# Minibinder mutations against a Bacteroidota Immunity protein 35 domain-containing protein

The target is an Immunity protein 35 domain-containing protein from Bacteroidota.

Target sequence: MINIEQAKELVEGELKELEKRATRRLKIMESETIEFKFGWIFFYQSEEFVVTGNEDKMVGGNAPIIVDKFNSTVHITGTRRNEDFYLEKYCELRDNIDKFNEAIG

Starting binder sequence: RERKIQVTAEQLEEVLYLAANPEEVGPDAAESLRPGRPQLGALALRDFTVVTDADGNIFLIVR

This is the structural model for those sequences.
């Protein structure tokens, strides 16, 4: 089982990959992290927004990232639904990840 | 007061698709338009204008 600091390291790795196609550098919004039964869901935004609060630097389409603390896996969700939807689907389909990916689109 | 949200060309395409097909956005999407977390589904349900700057960056101006 990993702790939240290890989970954040995994998410930072994902953000580095996302930054290759993004218009701005990305940073975890740590105050927005939500813990749930199997780990955490992380949110992120442009680094400039996170550090300075500059609303003119916000980016859209930031799919939340689920980290499972028991199996150390990372799951990028989607942009069409709220986090409750993605968390519910993950809890339901955790043992059948192909179905989870299919259900969130 | 308006919000300026930067998007990629692919994200703009998704927003425009969802705006034309609002049934593809779940009933919870309007609730998800939170500061700092502007999901494409939530943006598609709002009044917005697309603008492009001199460098080709794309923004949604959301009311």
């Amino acid at each position: 089982m990993i702790n939240i600091e290890q989970a954040k390291e995994l998410v930072e790795g994902e953000l580095k990959e996302l930054e290759k196609r993004a218009t701005r550098r990305l940073k975890i919004m740590e105050s927005e992290t939500i813990e749930f039964k199997f780990g955490w869901i992380f949110f992120y935004q442009s680094e400039e927004f996170v550090v300075t609060g500059n609303e003119d630097k916000m980016v859209g389409g930031n799919a939340p990232i689920i980290v499972d603390k028991f199996n150390s896996t990372v799951h990028i969700t989607g942009t069409r639904r709220n986090e409750d939807f993605y968390l519910e689907k993950y809890c339901e389909l955790r043992d059948n990840i192909d179905k989870f990916n299919e259900a969130i689109g | 007061r308006e919000r300026k949200i930067q998007v990629t060309a692919e994200q703009l395409e998704e927003v425009l698709y969802l705006a034309a097909n609002p049934e593809e956005v779940g009933p919870d999407a309007a609730e998800s338009l939170r500061p700092g977390r502007p999901q494409l589904g939530a943006l598609a349900l709002r009044d917005f204008t697309v603008v492009t700057d001199a460098d080709g960056n794309i923004f949604l101006i959301v009311r």

All structures and binding outcomes described here are computational predictions, and none has been measured.

## Trial 1: Pro35His

Pro35His leaves the binder about as likely to bind, by the model, as the starting design. Proline and histidine both merely brush target Met29, so the polar ring finds no new partner. Elsewhere, binder Arg1 gains a salt bridge to target Glu55, without a net benefit. The starting design remains the running best.

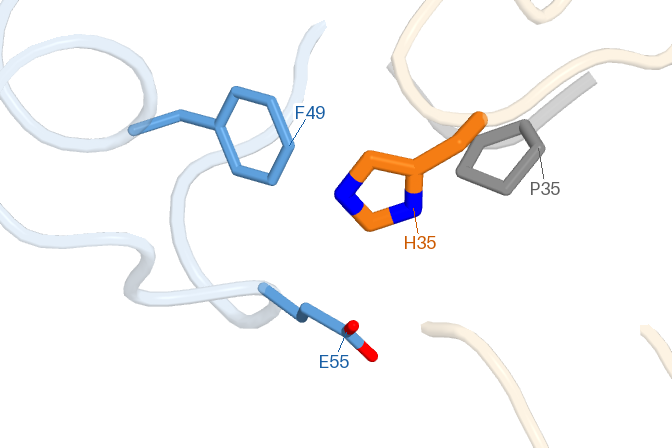
Pro35His is shown with target Phe49 and Glu55, with the old side chain in gray, the new one in orange and target residues in blue. Throughout, dashed lines are the polar contacts of just the one model drawn; the text goes by what most predictions agree on, which may be fewer bonds.

## Trial 2: Gln6Met + Leu18Phe

The calculation is indifferent to Gln6Met + Leu18Phe, and neither is kept. In the binder's first strand, Met6 preserves the backbone hydrogen bonds to target Met58 and Gly60. It rests against target Arg24, but gives up glutamine's hydrogen bond to that residue and its packing with Thr23 and Val59. In the first helix, Phe18 lies against target Arg80 as leucine does, while binder Glu14 and Glu24 lose their salt bridges to that arginine.

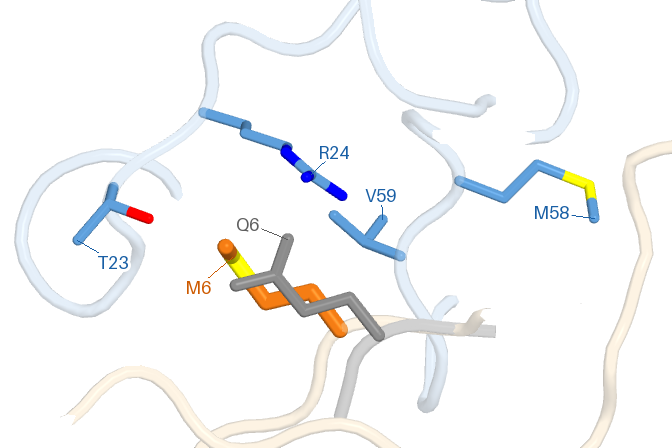
Gln6Met is shown with target Thr23, Arg24, Met58 and Val59.

## Trial 3: Arg37Phe

Arg37Phe is neither favored nor disfavored by the calculation. In the binder's central loop, Arg37 forms salt bridges with target Glu32 and Glu83 and leans on Phe43. Phenylalanine keeps the Phe43 contact and reaches target Asn62 and Pro64, so added packing may offset the lost charge pairing. The running best is unchanged.

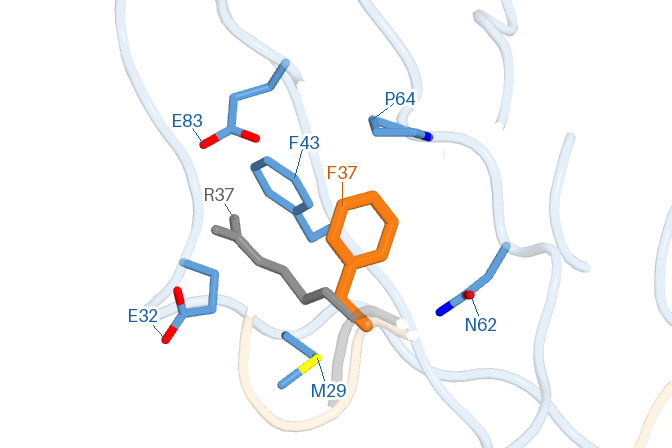
Arg37Phe is shown with target Met29, Glu32, Phe43, Asn62, Pro64 and Glu83.

## Trial 4: Gln6Asn

With Gln6Asn, the modelled likelihood of binding stays about level, and the mutation is dropped. The shorter amide hydrogen bonds to target Thr23 instead of Arg24, retaining the Val59 contact and the backbone pairing with Met58 and Gly60. The particular hydrogen bond made by this side chain appears to matter little.

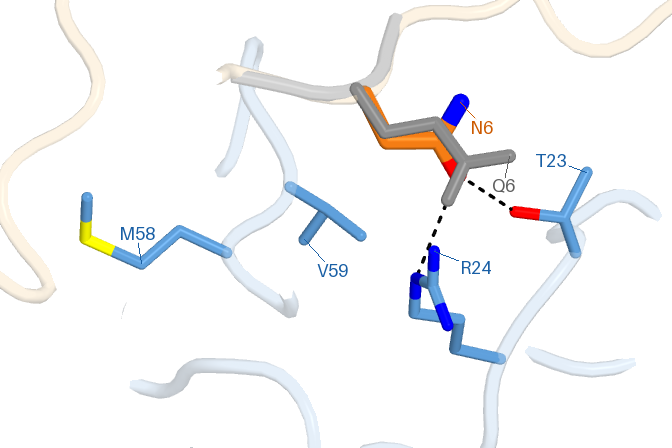
Gln6Asn is shown with target Thr23, Arg24, Met58 and Val59.

## Trial 5: Leu45Gln

Leu45Gln makes no appreciable difference to the calculation and is not retained. Neither side chain at this position in the binder's third helix makes lasting contact with the target, which probably explains why a polar replacement is tolerated.

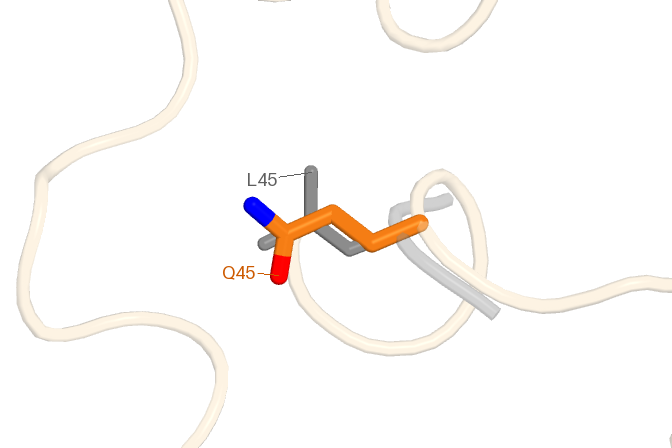
Leu45Gln is shown, with no target residue close enough to be drawn.

## Trial 6: Tyr17Asp

By the model, Tyr17Asp is about as likely to bind as the running best, which stands. Tyr17, in the binder's first helix, only grazes target Arg80. Aspartate could in principle pair with that arginine, but the short side chain makes no persistent contact. A complementary charge nearby does not guarantee a salt bridge.

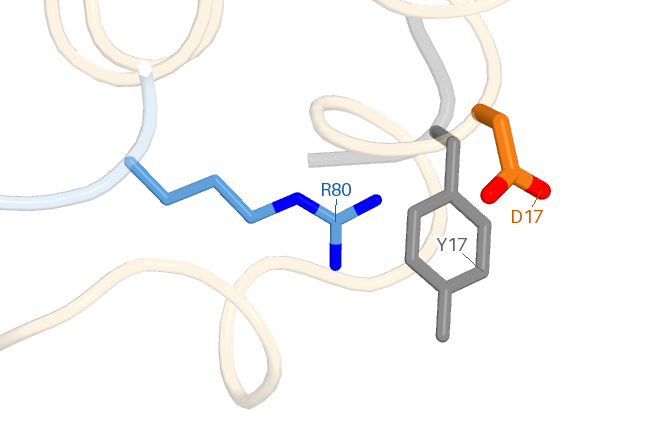
Tyr17Asp is shown with target Arg80.

## Trial 7: Asp28Tyr + Gly36Tyr

Asp28Tyr + Gly36Tyr is strongly disfavored by the calculation and is discarded. In the running best, Asp28 of the binder's second helix forms a salt bridge with target Arg81 and hydrogen bonds with Asn82, while the backbone of loop residue Gly36 bonds to target Gln45. The mutant cannot be placed reliably on the target, so its contacts are unknown. Tyrosine may be too bulky at either site, or the loop may need glycine's flexibility, but the two effects cannot be separated.

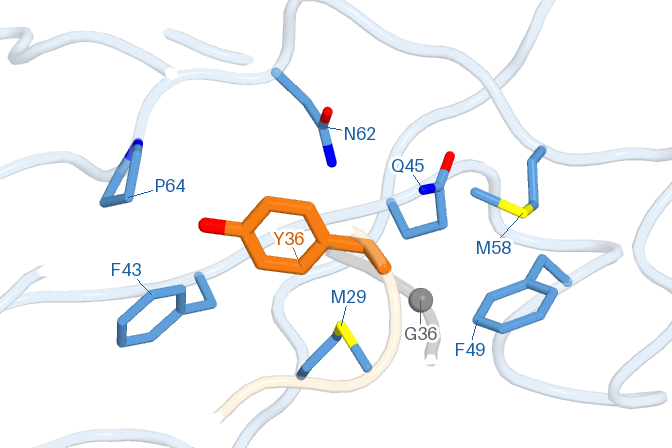
Gly36Tyr is shown with target Met29, Phe43, Gln45, Phe49, Met58, Asn62 and Pro64.

## Trial 8: Asp28Asn

Asp28Asn leaves the predicted outcome essentially unchanged and is not kept. Asparagine loses the salt bridge to target Arg81 but still sits against Asn82, with a backbone hydrogen bond. The charge at binder position 28 therefore seems dispensable, and its loss alone is unlikely to explain the previous result.

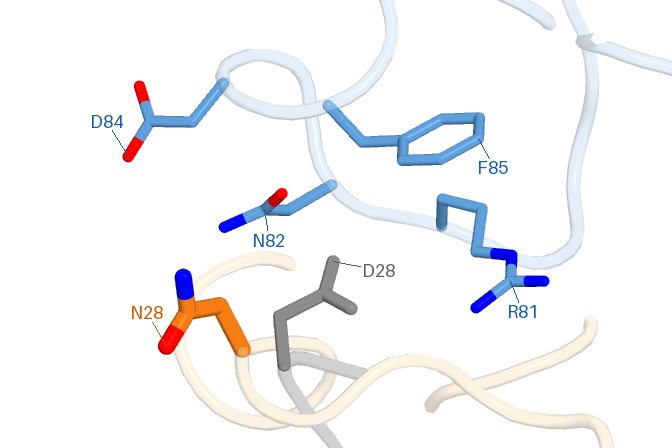
Asp28Asn is shown with target Arg81, Asn82, Asp84 and Phe85.

## Trial 9: Ile5Val + Gly41Tyr

Ile5Val + Gly41Tyr makes the binder less likely to bind, by the model, and the running best stands. Binder Ile5 ordinarily lies against target Met58 and Val59, and Gly41, in the binder's third helix, makes a backbone hydrogen bond with target Thr79. No dependable arrangement is predicted for the mutant complex. A large ring could obstruct the close backbone approach, and valine could weaken the strand's packing, but neither is tested alone.

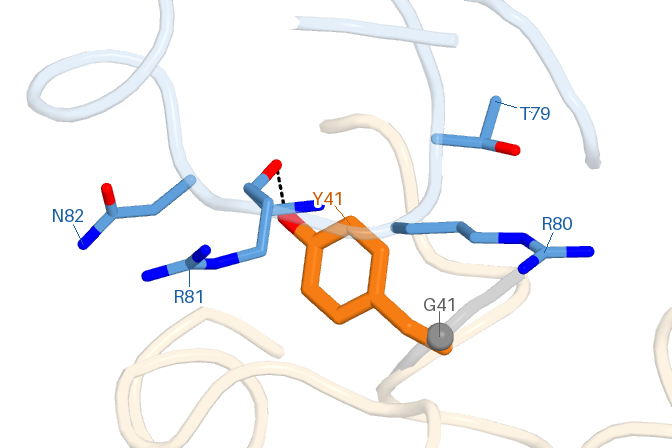
Gly41Tyr is shown with target Thr79, Arg80, Arg81 and Asn82.

## Trial 10: Val25Ile

The calculation shows no real preference for or against Val25Ile, so valine stays. Both residues at this binder loop position have only a glancing contact with target Arg80, and the extra carbon adds no meaningful packing.

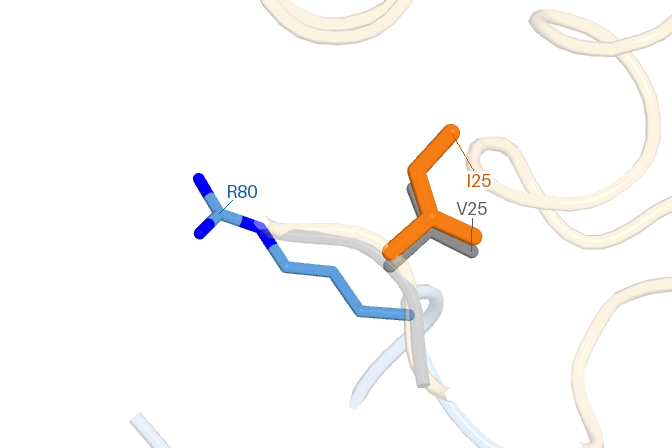
Val25Ile is shown with target Arg80.

## Trial 11: Tyr17Phe + Leu40Val

Tyr17Phe + Leu40Val is about as likely to bind as the running best, by the model, and is set aside. Binder Phe17 skims target Arg80 just as tyrosine does. Leu40, in the binder's third helix, lies against target Gly61 and Thr79 and makes a backbone hydrogen bond with Thr79, whereas valine meets both only lightly. In this pair, a smaller but still nonpolar residue is tolerated.

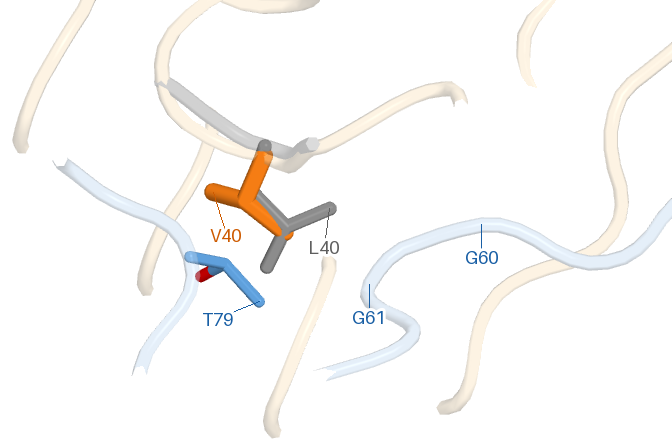
Leu40Val is shown with target Gly60, Gly61 and Thr79.

## Trial 12: Gln6Trp

Gln6Trp is favored by the calculation and becomes the running best. Tryptophan keeps the backbone pairing with target Met58 and Gly60, gives up the hydrogen bond to Arg24, and spreads over Ala22 as well as Thr23 and Val59. Since methionine and asparagine brought no gain here, the benefit plausibly comes from the broad indole ring covering more surface. The backbones of binder Gly26 and Gly36 also gain hydrogen bonds to target Arg80 and Asn62, respectively, though both bonds appeared in earlier neutral trials.

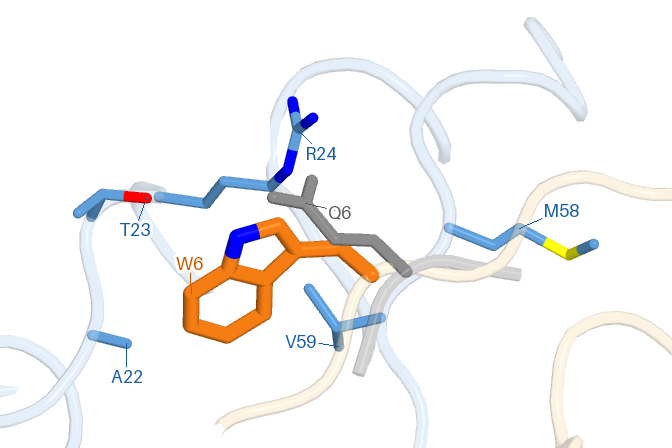
Gln6Trp is shown with target Ala22, Thr23, Arg24, Met58 and Val59.

## Trial 13: Pro38Met

Adding Pro38Met makes the binder much more likely to bind, by the model, and it is carried forward with Trp6. In the running best, loop residue Pro38 has only slight contact with target Gln45 and the Val59 to Asn62 segment. Met38 makes backbone hydrogen bonds with target Gly61 and Asn62. Binder Pro35 also settles against target Met58, and its backbone bonds to Gln45 and Asn62.

Proline restricts backbone geometry and has no amide hydrogen to donate. Because the new bonds involve the binder's backbone, the gain may owe more to removing proline and reseating the loop than to methionine itself.

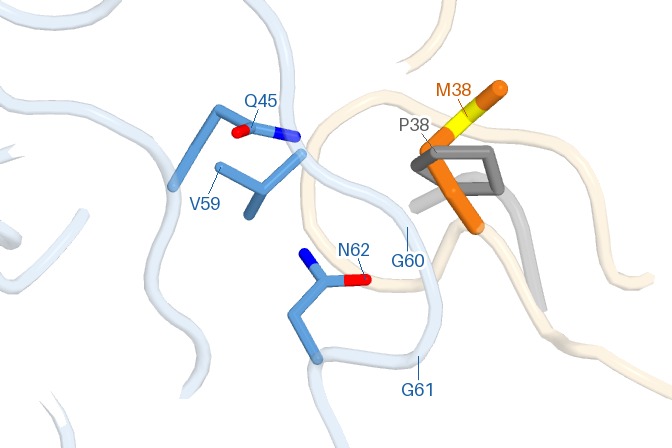
Pro38Met is shown with target Gln45, Val59, Gly60, Gly61 and Asn62.

## Trial 14: Gln39Phe

Gln39Phe is neutral in the calculation and is not adopted. Here binder loop residue Gln39 contacts target Thr79 and hydrogen bonds to the backbones of Gly78 and Arg81, bonds that often vanished in earlier trials at no evident cost. Phenylalanine replaces them with packing against target Pro64, Thr79 and Asn82, apparently an even exchange.

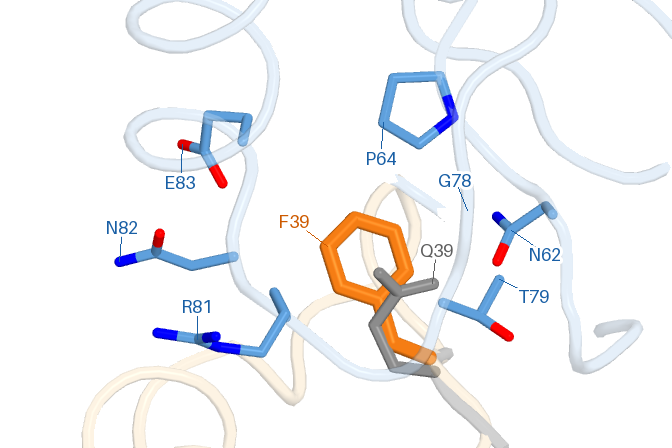
Gln39Phe is shown with target Asn62, Pro64, Gly78, Thr79, Arg81, Asn82 and Glu83.

## Trial 15: Arg37Phe

On the binder carrying Trp6 and Met38, Arg37Phe is favored by the calculation and joins the running best. Arginine in this background lies against target Phe43 and pairs with Glu83, but no longer with Glu32. Phenylalanine covers a wider patch comprising target Phe43, Ala63, Pro64, Gly78, Thr79 and Asn82, and binder Arg34 takes up a salt bridge with Glu83. Binder Trp6 meanwhile shifts from target Ala22 and Thr23 toward Asp56 and Lys57.

The same mutation was neutral in trial 3. The reseated loop may now present the ring better to this partly nonpolar patch, with less charge pairing to lose.

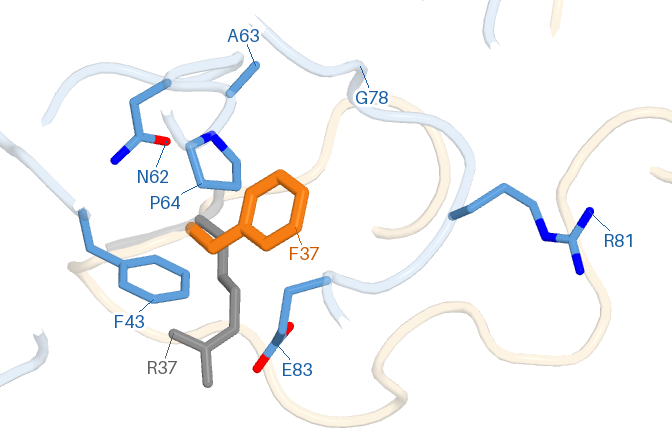
Arg37Phe is shown with target Phe43, Asn62, Ala63, Pro64, Gly78, Arg81 and Glu83.

## Trial 16: Gln39Phe

With Phe37 in place, Gln39Phe leaves the binder less likely to bind, by the model, and is rejected. Gln39 now sits only loosely against target Thr79 to Asn82. Phe39 contacts target Arg81 and Asn82, but not Pro64 and Thr79 as in trial 14. Binder Phe37 covers those residues in the running best, so the two rings may compete for space. Binder Ile5 and Trp6 also rearrange, losing contact with target Met58 and Arg24, respectively, which leaves the cause uncertain.

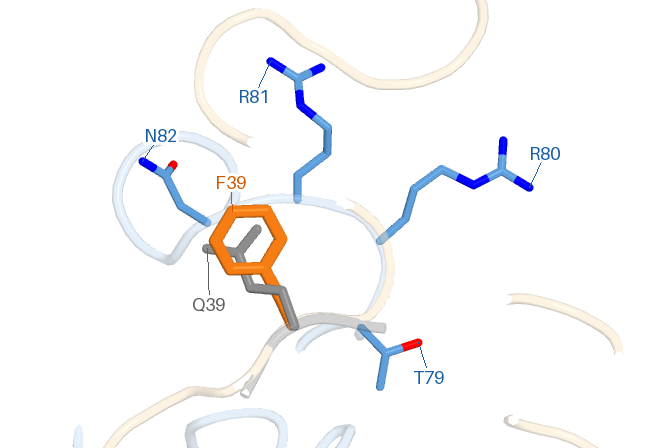
Gln39Phe is shown with target Thr79, Arg80, Arg81 and Asn82.

## Trial 17: Leu40Ser

The calculation disfavors Leu40Ser, so leucine stays. Serine retains the backbone hydrogen bond with target Thr79 and adds another bond to that residue, but loses leucine's packing against Gly61 and Thr79. Given that valine was tolerated in an earlier background, this site seems to prefer nonpolar cover to a small polar group, even one that finds a partner.

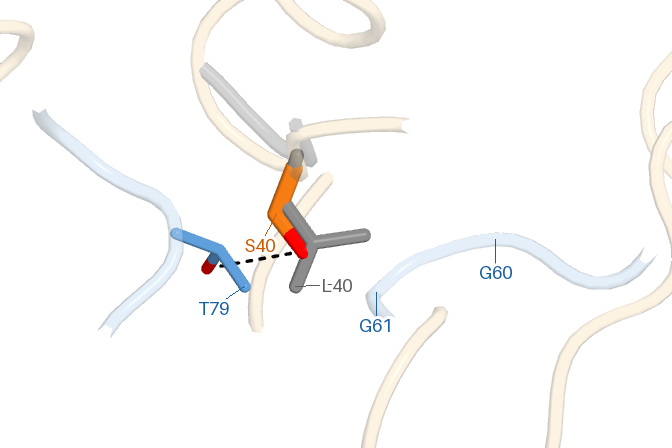
Leu40Ser is shown with target Gly60, Gly61 and Thr79.

## Trial 18: Arg3Lys

Arg3Lys has no clear effect on the modelled likelihood of binding and is not kept. The mutation preserves a positive charge in the binder's first strand, where neither side chain engages the target consistently.

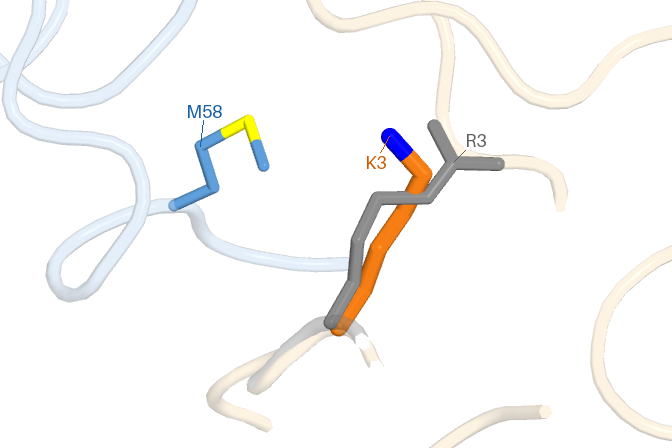
Arg3Lys is shown with target Met58.

## Trial 19: Gln39Ile + Phe59Tyr

Gln39Ile + Phe59Tyr is favored by the calculation, and both mutations enter the running best. Binder Ile39 turns glutamine's loose contact into packing against target Arg80 and Asn82. Position 59, in the binder's third strand, stays out of regular contact with either side chain. Binder Glu14 and Ser32 gain hydrogen bonds to target Thr79 and Asn82, respectively, while Phe37 moves from target Gly78 and Thr79 toward Asn62.

A compact, branched side chain may fit beside Phe37 better than a second ring does. Ile39 is the more obvious contributor, but neither mutation is tested alone, and an indirect effect of Tyr59 remains possible.

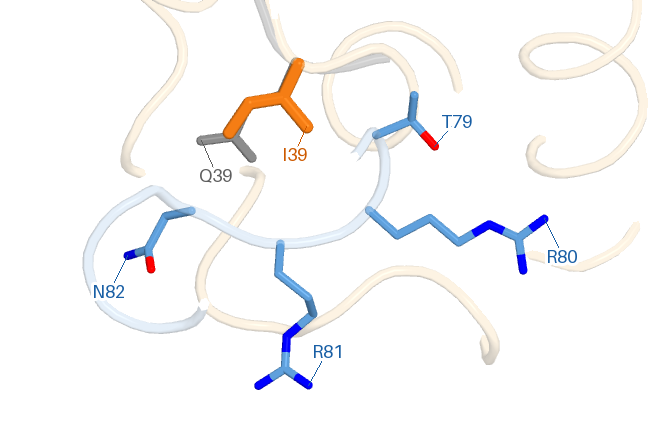
Gln39Ile is shown with target Thr79, Arg80, Arg81 and Asn82.

## The final design

The best design overall carries Gln6Trp + Arg37Phe + Pro38Met + Gln39Ile + Phe59Tyr. By the model it is far more likely to bind than the starting design, and its interface is predicted with confidence.

Final binder sequence: RERKIWVTAEQLEEVLYLAANPEEVGPDAAESLRPGFMILGALALRDFTVVTDADGNIYLIVR

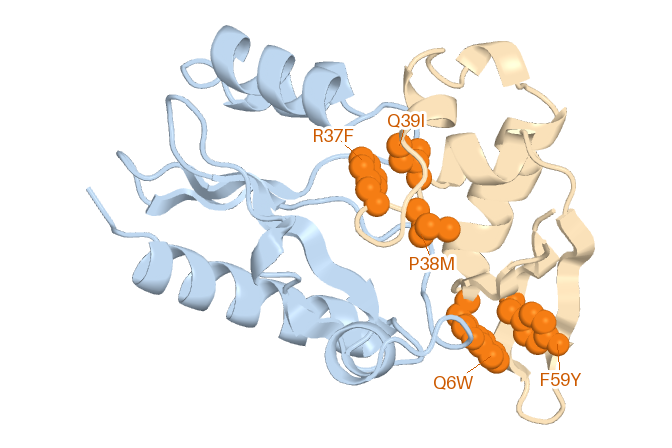
The final complex is shown with the target in pale blue, the binder in pale orange and side chains that differ from the start as orange spheres.

## What the predictions favor against this target

The predictions favor a binder that makes backbone hydrogen bonds with two target loops, Met58 to Asn62 and Thr79 to Asn82, and surrounds those bonds with well-fitted nonpolar side chains. At the first loop, binder position 6 pairs with the target backbone and does best with a broad aromatic, tryptophan, beside Ile5. Position 38 fares much better as methionine than as proline, probably because its backbone can then engage target Gly61 and Asn62. With those changes in place, position 37 favors phenylalanine against target Phe43, Ala63 and Pro64.

At the second loop, the favored design has a compact hydrophobic residue at binder position 39, a nonpolar one at 40 and glycine at 41. Binder Glu14, Glu24 and Asp28 complement target Arg80 and Arg81, although these salt bridges can be lost with little predicted effect. The substitutions tried at binder positions 3, 17, 25, 35 and 45 make little difference.

The predictions argue against serine at binder position 40, a second aromatic at 39 alongside Phe37, and a return to proline at 38. Bulky replacements for binder Gly36 and Gly41 also warrant caution, although each was disfavored only together with another mutation.